# Designing a nanobody against a DUF86 domain-containing protein

The target is a DUF86 domain-containing protein from Coriobacteriia: MRRERQVPENARAFIIQKVIRNAELINRRIEENYITKDSYARSTDYQGLLTMPMLRICELVSEYTIVFEGIDPEYPWRDVAKMRSKIAHPYGGFDFDFVWEAIQVDLPGLVAVCKRAIC

The starting nanobody, numbered sequentially along its chain: QVQLVESGGGSVQAGGSLRLSCAASGSTSKIYAMGWFRQAPGKEREGVAALTKYAGRAYYADSVKGRFTVSLDNAKNTVYLQMNSLKPEDTALYYCAAGRGLIGFILGPSDYDYWGQGTQVTVSA

Modelled complex:
């Protein structure tokens, strides 16, 4: 289990905002590049564009799990943290299909929960 | 403990429609996702459609996209499956499932914590 960090209130908001900004980056990149499931599946550039901010979100939640559990203890924050190892296999490689599905299905809910804490 | 009760199954001719319902009761506050699986005789249970109680897109198996619509009434803890343009291949026992984990994590039956008893859907040619 990761050791939890003490986080002052102004740093708490900043950490939550980092998750939101990475999610907005994903959405902007999809919109600006007209990325579809098919173009994403065929393009290592698009896969990289979306996977890197997704991994950052997973790492932030993993590093600051107490902060995120404080927003909504019923939300599955520990699954968000575990998503990193599902995305990046232990011996290299990435599960890009998983990343696409997580962005479409789970990311909007994550953002909504995080935005509730800021607004 | 969560109990799931399905309804709405039945027999229909190809091209027809059915609407399945699944009501969740018990300790439902920890449910993140609800969805539908199906199992035809001699085949493995497969995911059909699912969604979360938070904002987001629903998941659909490729074989049902455009024909099936899943929806969730959070206030009633009830998930629905509207099945249109039914085909004989859709004949199966349909199970409601509920999970505490993310849908995009793994979309297989092992990631869902609670299951209904199933409702039969039969589509004749």
């Amino acid at each position: 289990m990761r050791r939890e960090r003490q986080v002052p209130e102004n740093a708490r908001a900043f950490i939550i905002q980092k998750v939101i900004r990475n999610a907005e980056l994903i959405n902007r990149r999809i919109e600006e590049n007209y990325i579809t499931k098919d173009s994403y599946a065929r393009s290592t550039d698009y896969q990289g564009l979306l996977t890197m901010p997704m991994l950052r979100i997973c790492e932030l939640v993993s590093e600051y799990t107490i902060v995120f559990e404080g927003i909504d203890p019923e939300y599955p924050w520990r699954d968000v943290a575990k998503m990193r190892s599902k995305i990046a296999h232990p011996y290299g490689g990435f599960d890009f299909d998983f990343v696409w599905e997580a962005i479409q299905v789970d990311l909007p809910g994550l953002v909504a929960v995080c935005k509730r804490a800021i607004c | 403990q969560v109990q799931l009760v399905e309804s709405g199954g039945g027999s229909v001719q190809a091209g027809g429609s059915l609407r399945l319902s699944c009501a969740a009761s018990g300790s439902t506050s920890k449910i993140y996702a609800m969805g539908w699986f199906r199992q035809a005789p001699g085949k493995e249970r497969e995911g059909v459609a699912a969604l979360t109680k938070y904002a987001g897109r629903a998941y659909y198996a490729d074989s049902v996209k455009g024909r099936f619509t899943v929806s969730l009434d959070n206030a009633k803890n009830t998930v629905y499956l509207q099945m249109n343009s039914l085909k004989p291949e859709d004949t199966a026992l349909y199970y409601c499932a509920a999970g505490r984990g993310l849908i995009g994590f793994i979309l297989g039956p092992s990631d869902y914590d609670y299951w209904g008893q199933g409702t039969q859907v039969t589509v004749s040619a």

All structures and binding effects described here are predicted by computation, and none is measured in a laboratory.

## CDR2 and CDR3 along the target's helices

What happens on changing the binder's threonine 52 to valine, at a CDR2 position that only grazes the target's Val105? The substitution is predicted to be harmless but no real help, so the starting design remains the baseline. Valine grazes the same residue, while the binder's Ala55 loses its contact with the target's Pro108. The two side chains are similar in size, which probably explains the even result.

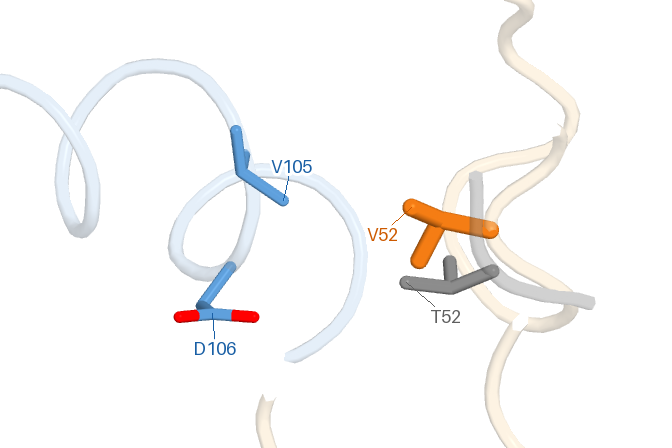
Threonine 52 to valine near the target's Val105 and Asp106, with the old side chain gray, the new one orange and target residues blue. Dashes in these pictures mark polar contacts in a single prediction; a bond that most other predictions lack is treated as absent in the text.

How does the binder respond to glycine 56 to histidine with phenylalanine 105 to alanine? Gly56 has no lasting contact, while Phe105, in CDR3, rests against the target's Phe98. This variant is a far poorer predicted binder, with no reliable binding position. Losing the contact between aromatic rings is a plausible cause, though the histidine could also disturb CDR2.

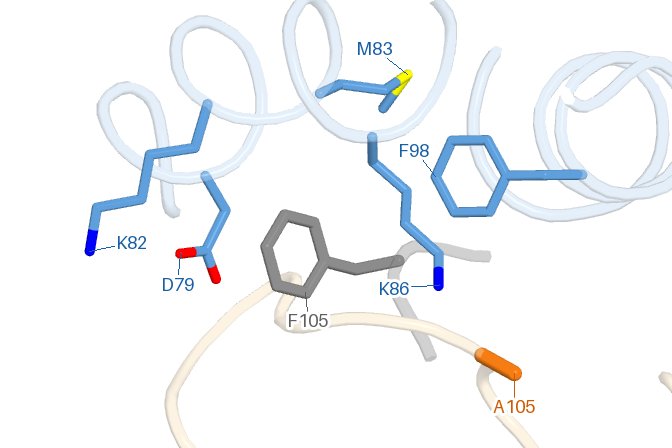
Phenylalanine 105 to alanine, overlaid on the earlier pose near the target's Met83 and Phe98.

What about glycine 104 to alanine and glycine 108 to serine, both in CDR3? Gly104 lightly brushes the target's Phe98, Ala102 and Asp106, and Gly108 makes no regular contact. Predicted affinity increases, and this variant becomes the baseline. Ala104 nestles against the target's Phe98, Glu101 and Ala102, while Ser108 stays clear and the binder's Ala55 lets go of the target's Pro108. The new methyl group may fill a small hollow, but either substitution could also help by stiffening the loop.

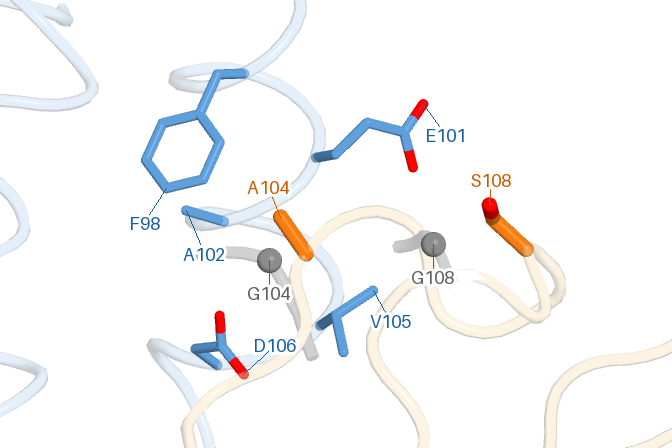
Glycine 104 to alanine and glycine 108 to serine, with the target's Phe98, Glu101 and Ala102.

What follows from tyrosine 54 to arginine, arginine 57 to proline and tyrosine 59 to valine in CDR2? Tyr54 lies against the target's Tyr75, Gly109 and Val113 and hydrogen-bonds to the Tyr75 backbone. Arg57 skims the target's Gln104, while Tyr59 bonds to that residue's backbone and covers Val105. The predicted loss is large, and the complex becomes uncertain. Two contacting rings vanish as proline constrains the loop, so the blame cannot be divided.

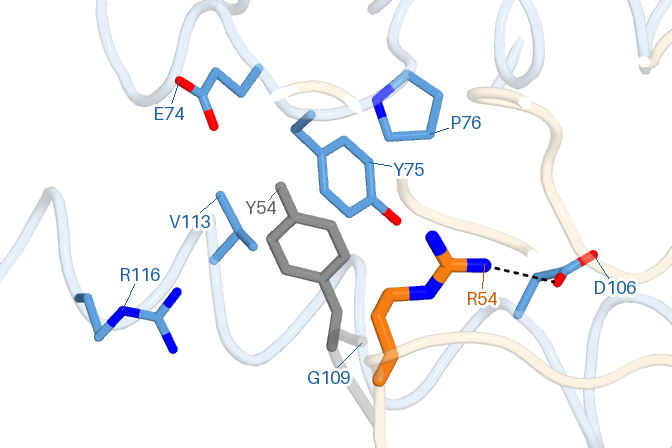
Tyrosine 54 to arginine among the target's Tyr75, Gly109 and Val113.

## Around the target's Tyr75 and Pro76

How does the binder fare with tyrosine 32 to lysine, arginine 57 to tyrosine and leucine 102 to proline? Tyr32, in CDR1, meets the target's Tyr75 and Pro76 and hydrogen-bonds to Asp106, and Arg57 skims Gln104. Leu102, in CDR3, sits among the target's Pro76, Asp79, Val80 and Asp106, with its backbone bonded to Asp79. The combination is predicted to be very harmful, leaving no trustworthy pose. Lysine lacks the ring and proline lacks a backbone NH, so either could plausibly undo these contacts.

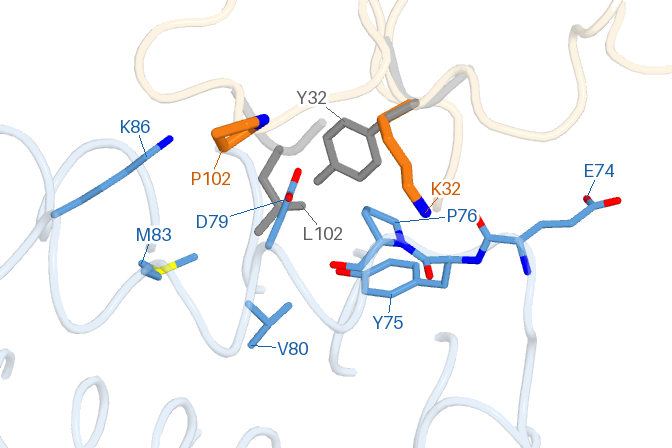
Leucine 102 to proline and tyrosine 32 to lysine, overlaid on the earlier pose by the target's Tyr75, Pro76 and Asp79.

And tyrosine 54 to lysine alone, replacing the ring beside the target's Tyr75, Gly109 and Val113? Predicted affinity decreases sharply, and the binder cannot be placed with confidence. This time the position is isolated. A flexible, charged chain is probably a poor stand-in for a flat ring on this largely nonpolar patch.

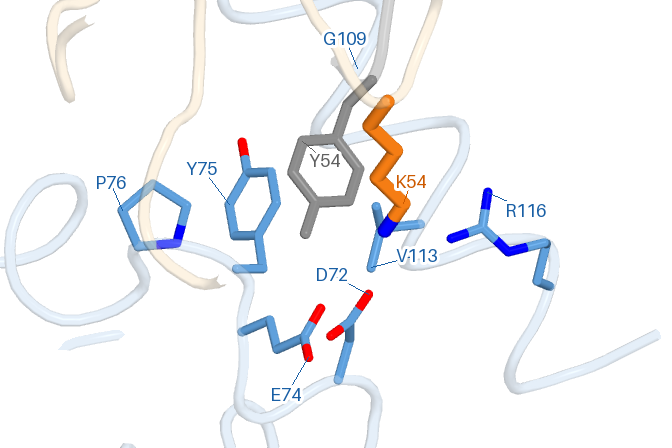
Tyrosine 54 to lysine, overlaid on the earlier pose near the target's Tyr75, Gly109 and Val113.

What comes of methionine 34 to leucine, arginine 100 to alanine and aspartate 111 to serine? Of these binder residues, only Arg100 regularly reaches the target, faintly, at Pro76. The result is a much poorer predicted binder whose placement is unclear. Direct contacts do not explain this, though the loops may have lost internal support.

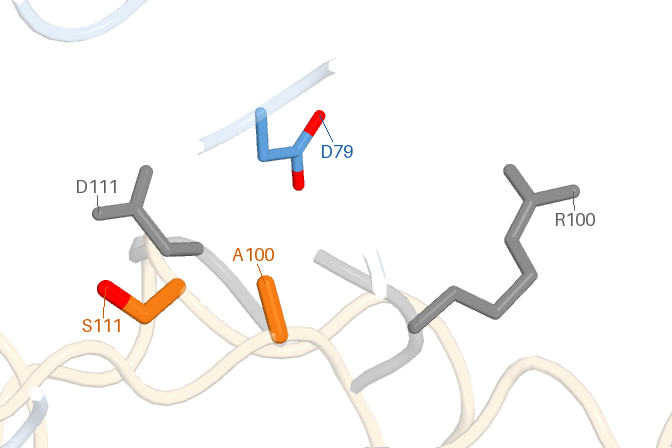
Arginine 100 to alanine and aspartate 111 to serine, overlaid on the earlier pose with the target's Asp79.

## The target's Val105 and the Glu74 loop

What does isoleucine 106 to phenylalanine do, where CDR3 leans on the target's Val105? It brings a large predicted loss. The phenylalanine holds no stable contact with the target, suggesting that a rigid ring cannot use the space that suits a compact, branched chain.

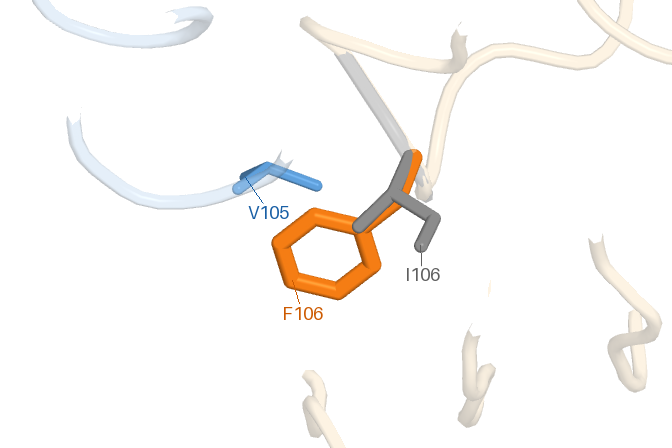
Isoleucine 106 to phenylalanine, with the target's Val105.

How do serine 29 to valine and leucine 102 to valine work together? The binder's Ser29 brushes the target's Glu74, and Leu102 fills the space by Pro76, Asp79, Val80 and Asp106. The pair is predicted to be very harmful, and no dependable complex emerges. Valine may be too short to do leucine's job, although the change at 29 could contribute.

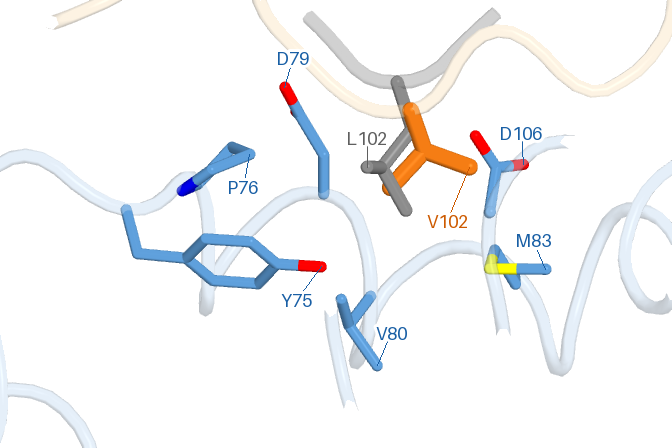
Leucine 102 to valine by the target's Pro76, Asp79 and Val80.

What if the binder's light contact with the target's Val105 is altered by threonine 52 to tyrosine? Predicted affinity decreases steeply, and the binding position is in doubt. Since valine is tolerated here, the likely problem is bulk, with the ring crowding the target or neighboring binder residues.

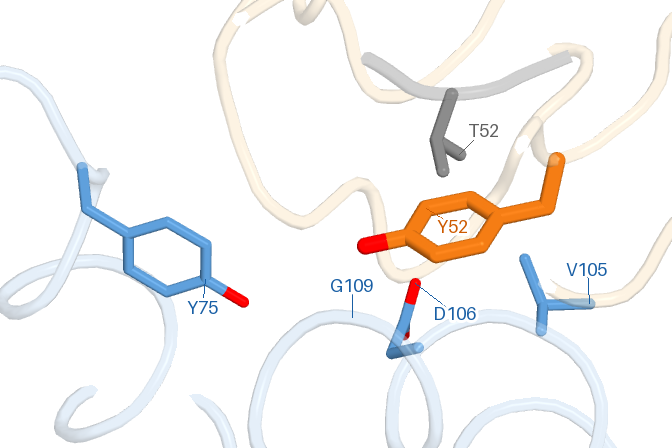
Threonine 52 to tyrosine near the target's Tyr75, Val105 and Asp106.

## The binder's tyrosines and their neighbors

How does tyrosine 54 to aspartate compare, on the target's Tyr75, Gly109 and Val113 patch? This too is a far poorer predicted binder, without a credible pose. With both charges faring badly, the common cause is probably the missing tyrosine and the cost of burying a charge in its place.

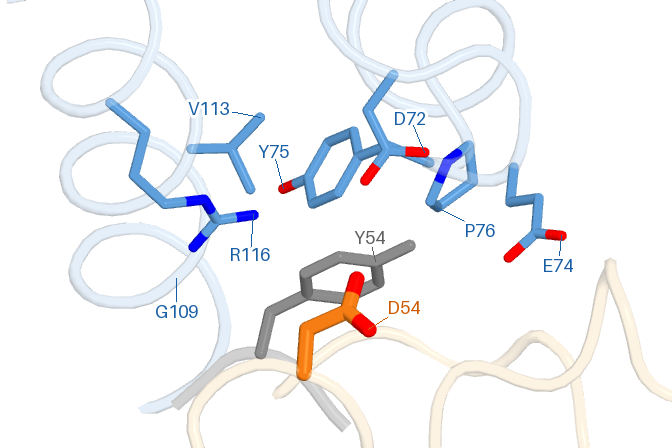
Tyrosine 54 to aspartate, overlaid on the earlier pose near the target's Tyr75, Gly109 and Val113.

What is the effect of serine 29 to tyrosine with tyrosine 59 to lysine? Ser29 just reaches the target's Glu74, while Tyr59 covers Val105 and bonds to the Gln104 backbone. The predicted loss is severe, and the arrangement of the two proteins is uncertain. Removing Tyr59 may be responsible, but a ring at 29 is not tested separately.

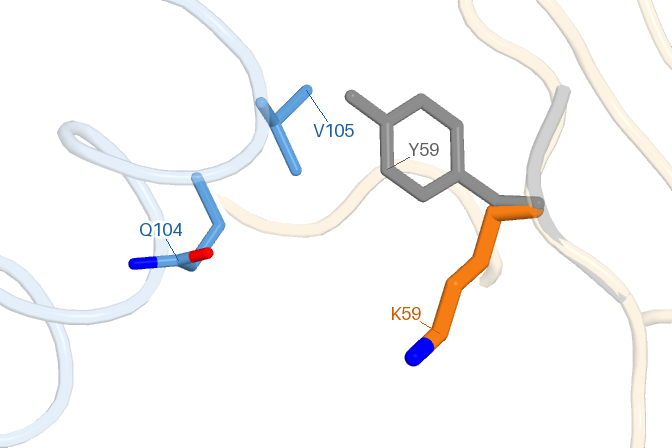
Tyrosine 59 to lysine, overlaid on the earlier pose by the target's Gln104 and Val105.

What about the neutral polar substitutions tyrosine 32 to asparagine and tyrosine 54 to threonine? Both binder rings touch the target's Tyr75, and both make hydrogen bonds. The variant is predicted to bind far more weakly and has no convincing pose. The smaller side chains can still form hydrogen bonds, but probably lack the necessary reach and surface.

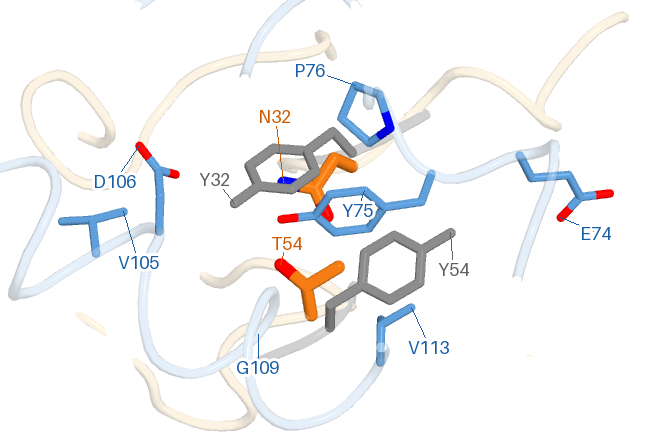
Tyrosine 54 to threonine and tyrosine 32 to asparagine, overlaid on the earlier pose around the target's Tyr75 and Pro76.

What happens with alanine 55 to serine, where CDR2 now only grazes the target's Gly109? The substitution is predicted to be helpful and joins the baseline. Ser55 settles against the target's Pro108, as does the binder's Arg57, and the binder's Lys30 gains contact with Glu74. No new hydrogen bond to the target appears, so the benefit may come from a subtle reseating of the loops.

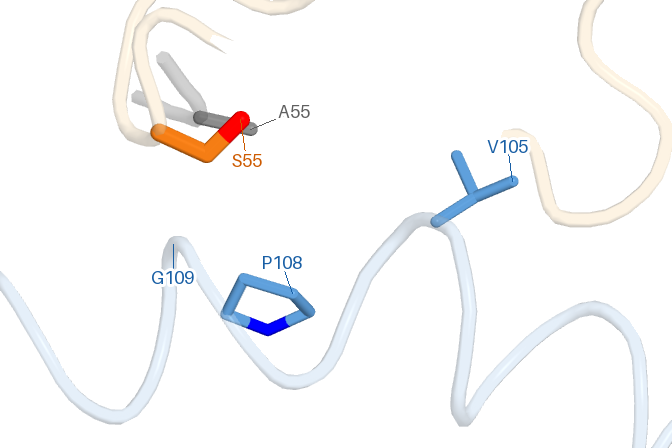
Alanine 55 to serine beside the target's Pro108 and Gly109.

## CDR3 and the surrounding framework

How does CDR3 take arginine 100 to threonine, isoleucine 103 to valine and phenylalanine 105 to tyrosine? Arg100 skims the target's Pro76, Ile103 skims Val105 and Asp106, and Phe105 now lies against Asp97, Phe98 and Glu101. This is a better predicted binder, and all three substitutions enter the baseline.

Tyr105 keeps the ring against the target's Phe98 and Glu101 and adds hydrogen bonds to Asp97 and the Phe98 backbone. The Val103 backbone bonds to the target's Asp106, while Thr100 still only skims Pro76. Elsewhere, the binder's Ser29 and Tyr54 bond to Glu74 and Asp72 respectively, and Tyr32 regains contact with Tyr75. The added hydroxyl at 105 is an appealing explanation, but no variant isolates it.

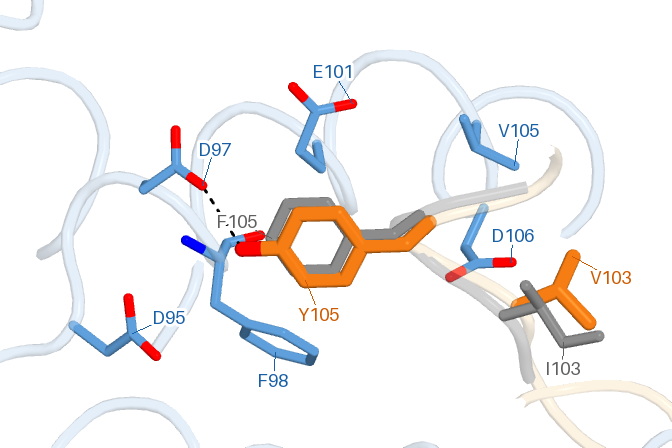
Phenylalanine 105 to tyrosine and isoleucine 103 to valine, with the target's Asp97, Phe98 and Asp106.

What results from tyrosine 54 to serine with isoleucine 106 to leucine? Tyr54 now engages the target's Asp72 as well as its earlier patch, and Ile106 leans on Val105. Predicted affinity decreases greatly, with no secure placement. The missing ring fits the earlier results at 54, so leucine's own effect remains unknown.

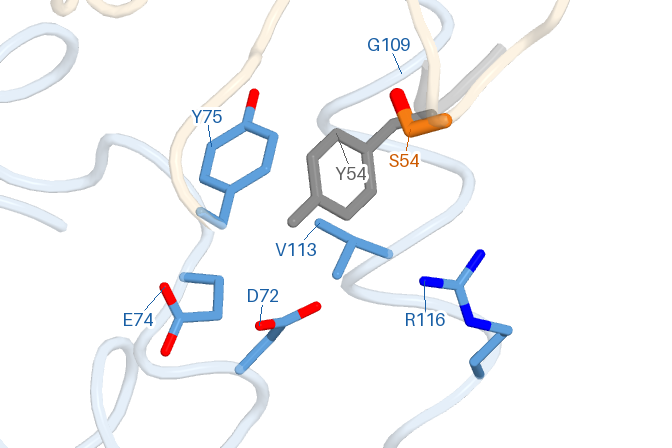
Tyrosine 54 to serine, overlaid on the earlier pose near the target's Asp72, Tyr75 and Val113.

What about lysine 30 to tyrosine and alanine 104 to leucine? Lys30 lies along the target's Glu74, while Ala104 fits against Phe98, Glu101 and Ala102 and bonds through its backbone to Asp106. The pair gives a large predicted loss. Tyr30 still meets Glu74, but Leu104 keeps only Phe98. The binder's Tyr105 loses its hold on Phe98, although Leu102 picks up the target's Met83. Leucine probably overfills the hollow and displaces the loop, though losing lysine's charge near Glu74 may also matter.

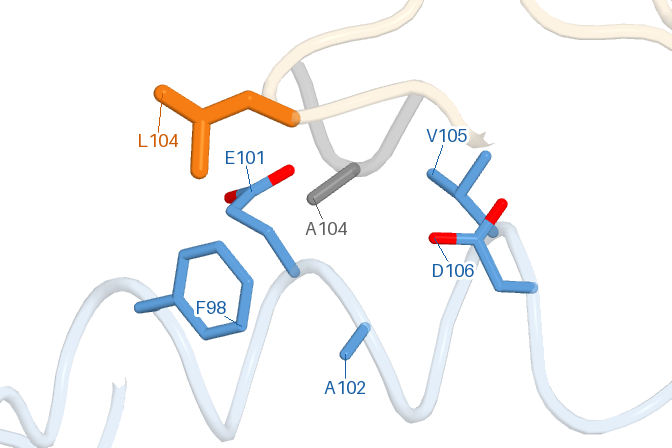
Alanine 104 to leucine by the target's Phe98, Glu101 and Ala102.

Where does alanine 58 to threonine lead, at a binder position without steady target contact? It is predicted to be harmless, with no clear gain, and is not carried forward. Threonine also stays out of contact, which likely explains the indifference.

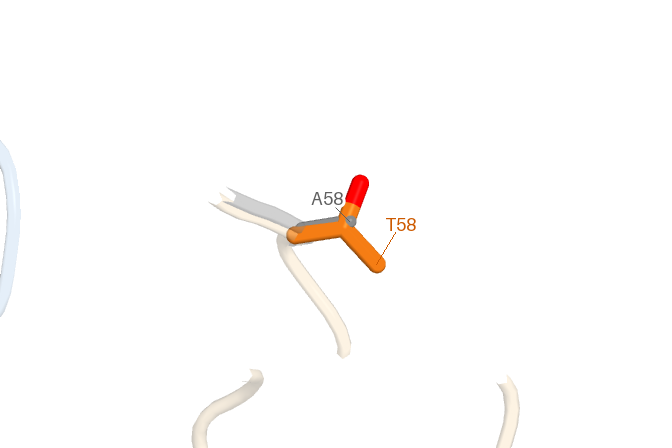
Alanine 58 to threonine, with no target residue close enough to be drawn.

## What the target wants

The best design carries Ser55, Thr100, Val103, Ala104, Tyr105 and Ser108, and is a far better predicted binder than the start, with a confidently modelled interface: QVQLVESGGGSVQAGGSLRLSCAASGSTSKIYAMGWFRQAPGKEREGVAALTKYSGRAYYADSVKGRFTVSLDNAKNTVYLQMNSLKPEDTALYYCAAGTGLVAYILSPSDYDYWGQGTQVTVSA

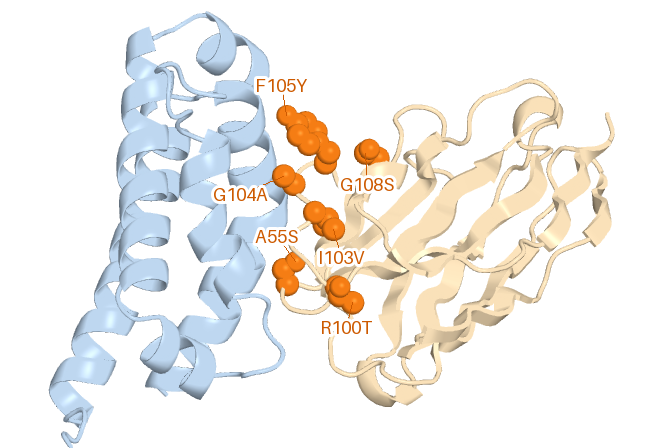
The final complex, with the target pale blue, the binder pale orange and side chains that differ from the start as orange spheres.

The predictions most clearly favor keeping the binder's Tyr54 against the target's Tyr75, Gly109 and Val113, and Ile106 against Val105. Evidence from combined substitutions also supports tyrosines at 32 and 59, leucine at 102 beside the target's Pro76 and Val80, and an aromatic ring at 105, where tyrosine can bond to Asp97.

Small side chains appear to suit the tight spots: alanine at 104, serine at 55, and threonine or valine at 52. The target's Asp79 and Asp106 accept hydrogen bonds from the CDR3 backbone, so that loop's shape is worth preserving. The predictions argue against charged or small replacements for Tyr54, rings at 52 or 106, and probably extra bulk at 104.